# Fitting a nanobody to a YdhG-like domain

How do you cover exposed aromatic and aliphatic side chains when they sit among acids and arginines that still need water or a polar partner? That was the problem at this site on a YdhG-like domain-containing protein from Microbacteriaceae. Every structure and binding outcome here was computed rather than measured.

Target sequence: MTRAEVDRYLSELDHPQAGTLAELCAIVRAADPRVQETIKWNAPSFFIAEHFATTGLSPRGQLRLVLHTGAKKLSEPLVVTVAGADGLLEWKGTDRAVVIVRDAEQLEGIREALGGVLRQWIAQTQPAP

Starting nanobody: QVQLVETGGGLVQPGGSLRLSCTASGFTLGDYGSRWVRQAPGKGLEWLSGIVAYTRFATYADSVKGRFTISRDNAKNTLYLQMNSLQPDDTAVYFCAADNFGFEDILDEAEGKEYWGQGTQVTVSS

The predicted pose of the binder on its target:
Amino acid sequence: MTRAEVDRYLSELDHPQAGTLAELCAIVRAADPRVQETIKWNAPSFFIAEHFATTGLSPRGQLRLVLHTGAKKLSEPLVVTVAGADGLLEWKGTDRAVVIVRDAEQLEGIREALGGVLRQWIAQTQPAP
Amino acid sequence: QVQLVETGGGLVQPGGSLRLSCTASGFTLGDYGSRWVRQAPGKGLEWLSGIVAYTRFATYADSVKGRFTISRDNAKNTLYLQMNSLQPDDTAVYFCAADNFGFEDILDEAEGKEYWGQGTQVTVSS
């Protein structure tokens, strides 16, 4: 149901980067079999126990993936550490970071590194399997 | 100057139809998530239907599914609600609203905006 909601959103999206966004969603979905998805914050957003990754478009801007720890700001923020990111992450605090996605070609080039980032993020922000 | 203005309300007999319009000025409606909400006398707000930003993707509350249809005309910057098979318990003030909440709110880098119209009265009675 929630996958169908995101699929319908993507099919009806009127944006130059719609195809790239669809590929980004596939990468996040593949990071862990527990990942679920829905539309939140007016865009595809991904969760297990809490939302941890949310996409973003602007009408003319870059596609972004925001890694975070959920809607509610914690009084004691987590400290998330990620190995092997090699400049993929723009940190916005200890528990949130941004990945800029320029186009489909760049996204394919970072696919495996991004998968690794996502798995590390999930391991530190979501309950153990 | 940002504004949402609803029109199309009025008195209608049970079983009848109405089409509400909501015209936005000062911003591009298609860049926002947009929705219809109603408030019946003495009751709280009830979400009815919405369209997600940048799409034609529409969702509906179970109470109106099959009777109400939401649509957006981007060229006219206008949101519509087609209401069919109206019954007395559909009597309410109907509001349109729009928001651009997004990942910037998660990052605390910008505050999303939410705009509401002033509402239009729909009365269903014999």

Numbering runs sequentially along each chain, without an antibody scheme, and residues belong to the binder unless marked as the target's. Each candidate was compared with the parent sequence, meaning the best design up to that point.

## The CDR2 and CDR3 loops

The first candidate carried R56T in CDR2. The starting design had no reliable docked pose, so the arginine's contacts were unknown. With this edit, the binder was predicted to attach more firmly, and it became the parent sequence. T56 hydrogen-bonded to target E12, including a backbone-to-backbone bond. A short, β-branched residue may have helped the two main chains line up.

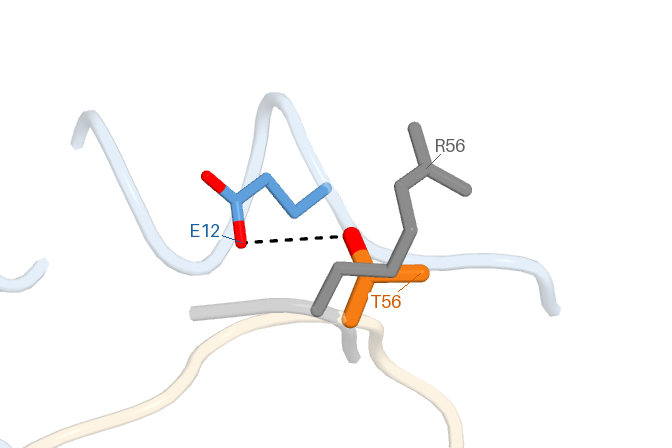
R56T beside target E12, with the old side chain gray, the new one orange and the target blue. In every panel, a dashed line is a polar contact in that particular model; some don't hold up in repeat predictions, and the text doesn't count them.

Next came F103V and I106Y in CDR3. F103 had rested against target W41, V66, H68 and A71, while I106 had no lasting contact. Predicted affinity increased, and both edits were kept. V103 nestled against target W41, T54, V66 and H68, and Y106 met target W41 and A71, hydrogen-bonding to the latter's backbone. L107 also reached target H68, while D108 and E109 formed salt bridges with target R96 and K73, respectively. Relocating the aromatic bulk may have seated the loop better, though neither edit could be credited alone.

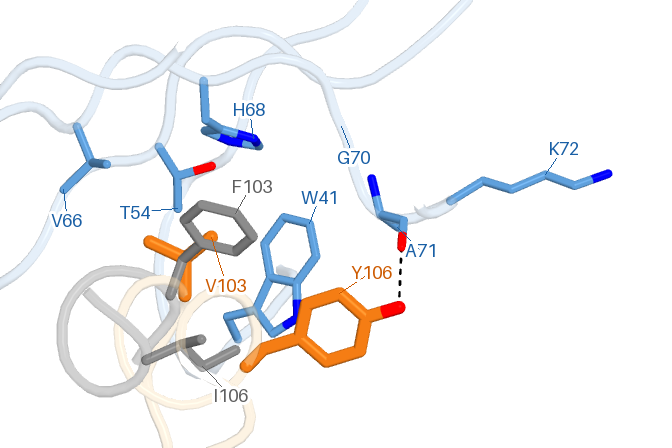
F103V and I106Y among target W41, T54, V66, H68 and A71.

Another candidate combined Y54Q in CDR2 with E104R in CDR3. Y54 had lain against target H15, L57 and P59, sharing a backbone hydrogen bond with target D14. E104 had touched target V66 and formed a salt bridge with target R64. The modelled interaction was strongly disfavoured, so the parent sequence stayed. No dependable pose emerged. Losing the ring, placing a positive charge beside target R64, or both could have been responsible.

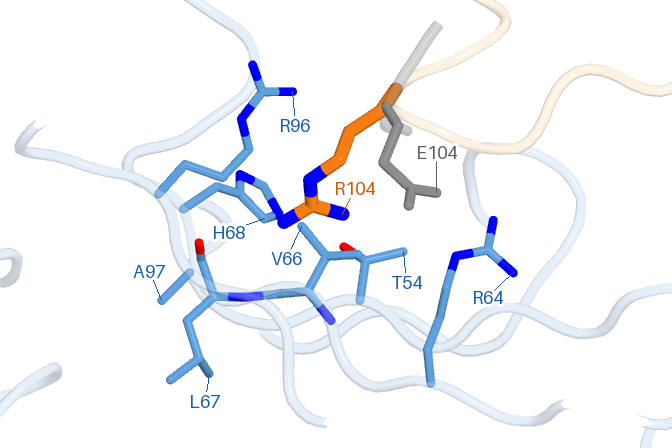
E104R laid onto the parent sequence's pose, near target R64, V66 and R96.

## CDR1 and the far end of CDR3

D108E lengthened the CDR3 acid that had paired with target R96. It rendered the binder less potent in the prediction and was dropped. The glutamate only grazed that arginine despite keeping its charge, suggesting that the extra methylene fitted poorly.

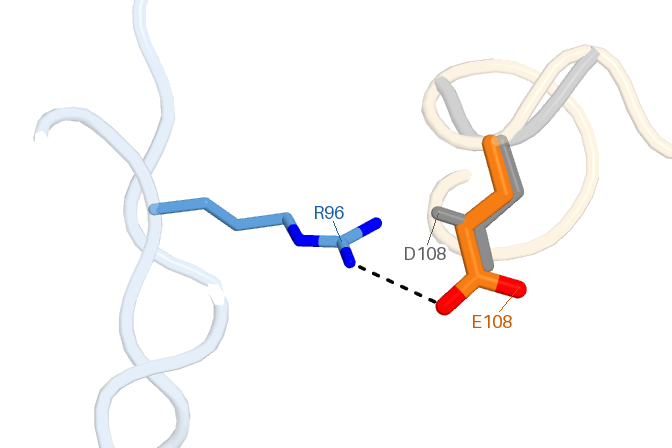
D108E beside target R96.

G33E put an acid in CDR1, where glycine had just brushed target N42. The model expected binding to hold, and the parent sequence was retained. E33 settled against that asparagine, but the added contact brought no evident benefit.

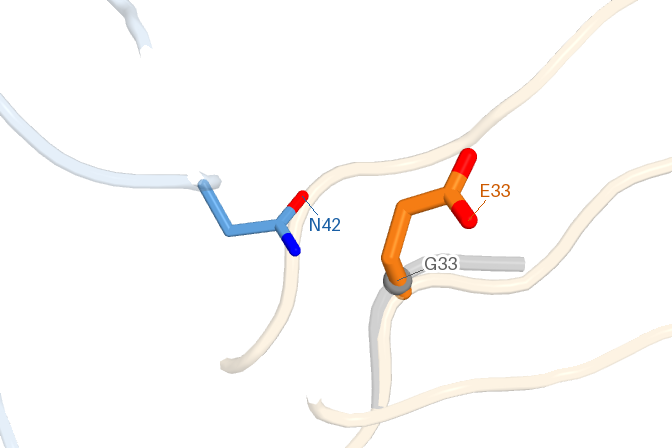
G33E beside target N42.

E109G removed the CDR3 side chain that had bridged to target K73. The computed verdict was neutral for binding, and the edit was not adopted. Glycine made no persistent contact, so the bridge probably contributed little, as is common for ion pairs exposed to water.

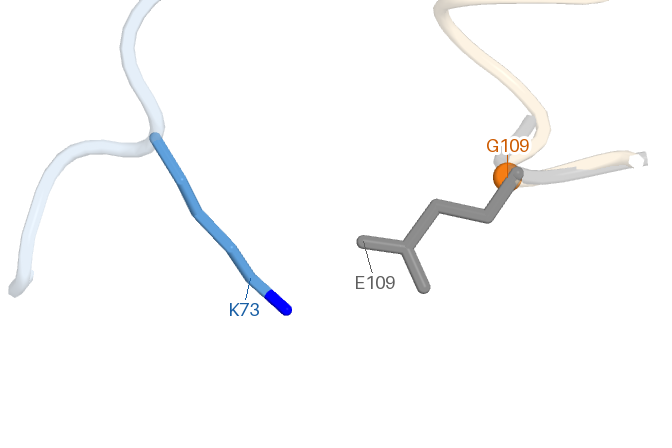
E109G beside target K73.

## Rings and acids in CDR2 and CDR3

Y54G removed the CDR2 ring that had contacted target H15, L57 and P59. Carrying it, the binder was predicted to attach far less firmly, and tyrosine stayed. This candidate could not be placed reliably on the target. Glycine probably sacrificed the ring's packing and loosened the backbone that had bonded to target D14.

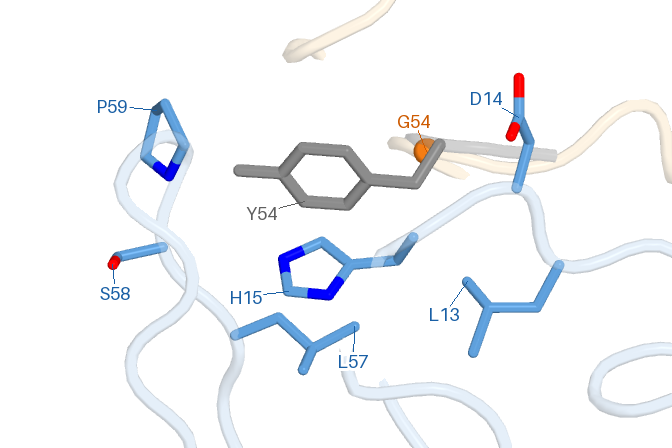
Y54G laid onto the parent sequence's pose, near target D14, H15, L57 and P59.

D99L replaced a CDR3 aspartate that had only skimmed target N42. The variant's computed affinity decreased, and it was set aside. Leucine found no stable partner on the target. So small a contact change did not explain the loss, though the aspartate may have supported the loop's shape.

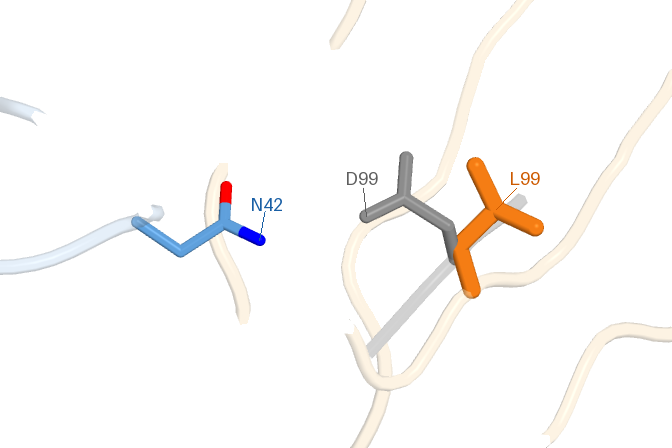
D99L beside target N42.

E104Q neutralized the CDR3 acid that had paired with target R64 and touched target V66. Interaction was disfavoured in the model, so glutamate remained. Glutamine kept the valine contact and hydrogen-bonded to the arginine. Because the two side chains are similar in size, the missing charge was the likely cause.

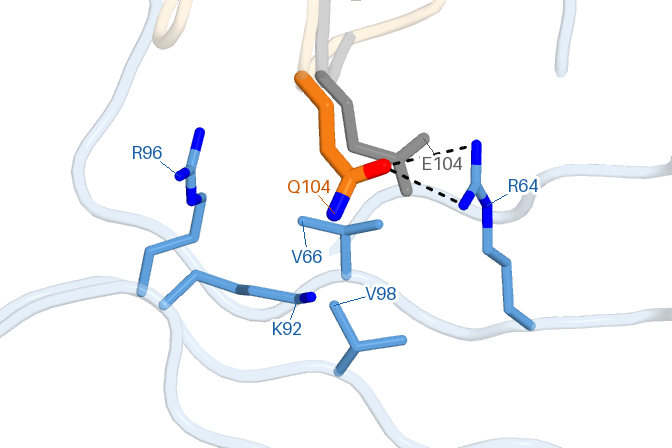
E104Q near target R64 and V66.

The next candidate paired A58S in CDR2 with the reversion V103F in CDR3. The backbone of A58 had hydrogen-bonded to target R8, and V103 had contacted target W41, T54, V66 and H68. Together the edits lowered predicted binding potency, and neither was kept. S58 scarcely reached target R8, while F103 retained valine's partners and added target A71. L107 shifted from target H68 to A71, and E109 lost its salt bridge. Either the lost backbone bond or crowding within CDR3 could have mattered.

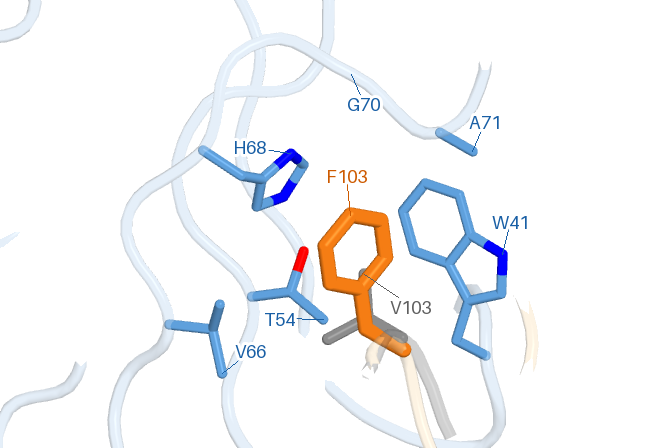
V103F among target W41, T54, V66, H68 and A71.

## CDR2 along the target helix

V52I added a methyl group to a CDR2 residue that had leaned on target Y9. The model expected binding to rise sharply, and this became the parent sequence. I52 spanned target Y9 and N42. Elsewhere, Y54 gained target S58, N100 met target R60, and D105 formed a salt bridge with that arginine. D31 lost target P59, V103 lost target H68, and E109 lost target K73. Isoleucine plausibly filled a small gap and adjusted how both loops sat.

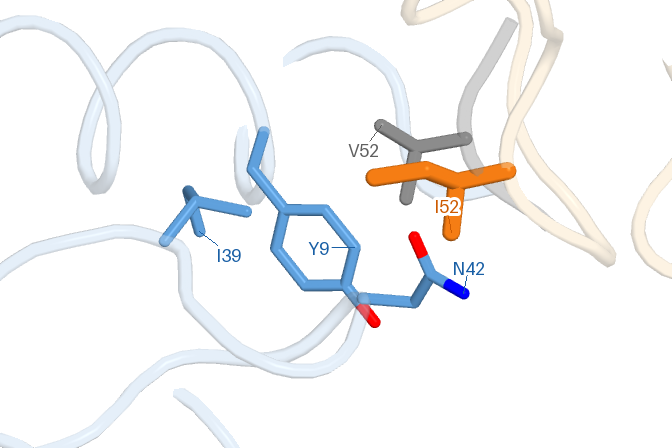
V52I near target Y9, I39 and N42.

T55L enlarged a CDR2 residue tucked against target Y9, E12 and L13. The predicted verdict was strongly destabilizing for binding, so threonine stayed. Leucine touched the same residues, but I52 lost target Y9, Y54 lost target S58, and A58 lost its bond to target R8. Contacts gained by D31, V103 and E104 with target P59, H68 and R64, respectively, apparently did not compensate. The larger side chain probably pushed neighbouring parts of CDR2 out of place.

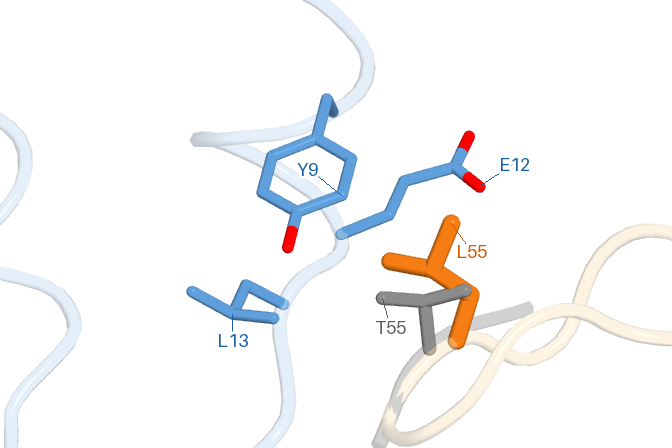
T55L against target Y9, E12 and L13.

## Charged partners and the CDR2 aromatics

G30R introduced arginine at a CDR1 position with no regular target contact. The binder was predicted to attach about as firmly as before, and the parent sequence stood. R30 formed a salt bridge with target D14 and hydrogen-bonded to its backbone, while T56 regained a backbone bond to target E12. The cost of ordering and desolvating arginine may have cancelled those gains.

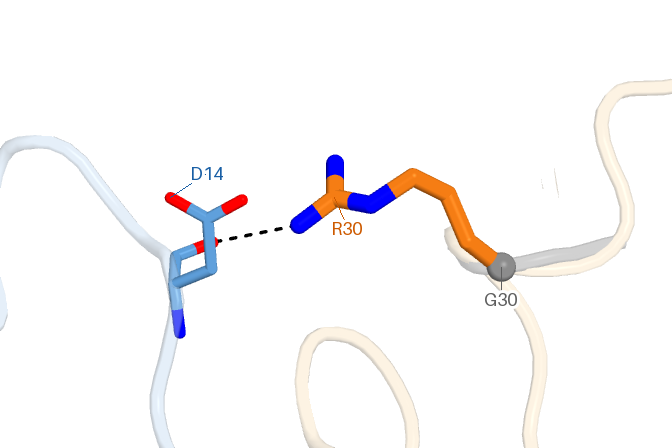
G30R beside target D14.

D108N swapped the CDR3 acid paired with target R96 for its amide. Predicted affinity was maintained, and the edit was not carried forward. Asparagine made only glancing contact with the arginine, just as glutamate had. This suggested that the earlier D108E penalty came from length more than from the lost bridge, although the parent sequences differed.

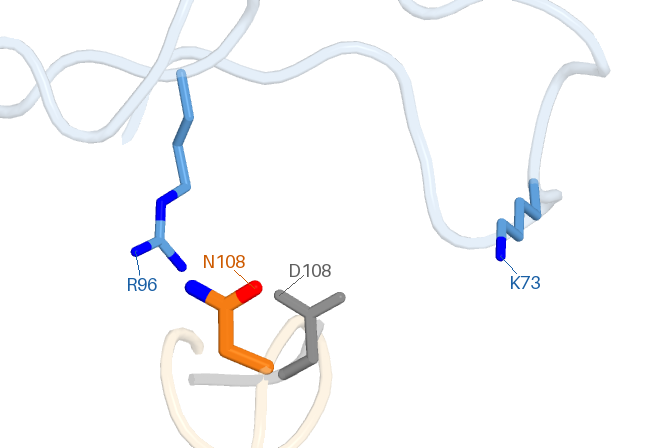
D108N near target K73 and R96.

Y54F and F57Y removed a hydroxyl from one CDR2 ring and added one to another. Y54 had covered target H15, L57, S58 and P59, and F57 had met target R8, Y9 and I39. The modelled interaction was essentially unaffected, leaving the parent sequence in place. F54 preserved all of tyrosine's contacts, while Y57 lost target I39 but kept its other partners and its backbone bond to target E12. T56 gained a backbone bond to that glutamate as T55 lost touch with it, and N100 and D105 lost contacts with target R60. The rings seemed to matter more than the hydroxyls, though the edits could have offset each other.

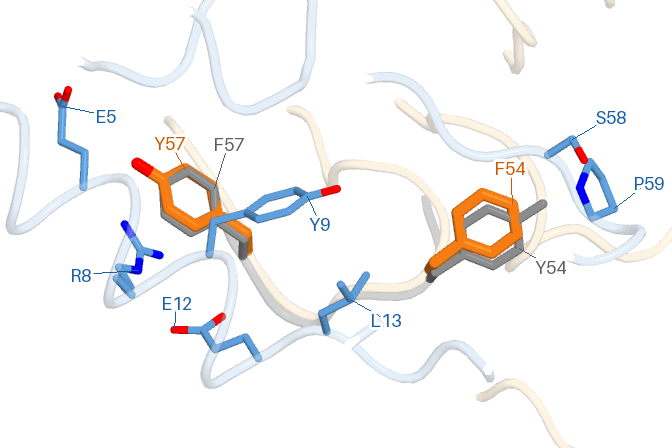
Y54F and F57Y near target R8, Y9, E12, S58 and P59.

## The interface as a whole

The best design carried V52I, R56T, F103V and I106Y. It had a confidently modelled interface and was predicted to bind far better than the start.

Final sequence: QVQLVETGGGLVQPGGSLRLSCTASGFTLGDYGSRWVRQAPGKGLEWLSGIIAYTTFATYADSVKGRFTISRDNAKNTLYLQMNSLQPDDTAVYFCAADNFGVEDYLDEAEGKEYWGQGTQVTVSS

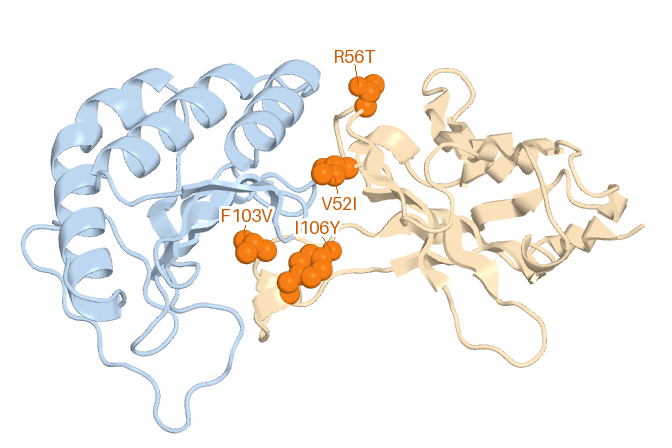
The final complex, with the target pale blue, the binder pale orange and side chains that differ from the start as orange spheres.

The predictions favoured a closely fitted CDR2 along target R8 to H15: isoleucine at 52, an aromatic ring at 54 and compact threonines at 55 and 56, with F57 and A58 adding backbone hydrogen bonds. In CDR3, they favoured V103 and Y106 together around target W41, alongside L107, and an acid at 104 facing target R64. Aspartate was preferred to leucine at 99, and a short side chain seemed more important than charge at 108.

They argued against stripping the ring from 54, putting leucine at 55, neutralizing 104 or lengthening 108. Salt bridges from 30 and 109 made little predicted difference, so close fit in CDR2 and CDR3 looked more valuable than extra charge pairs.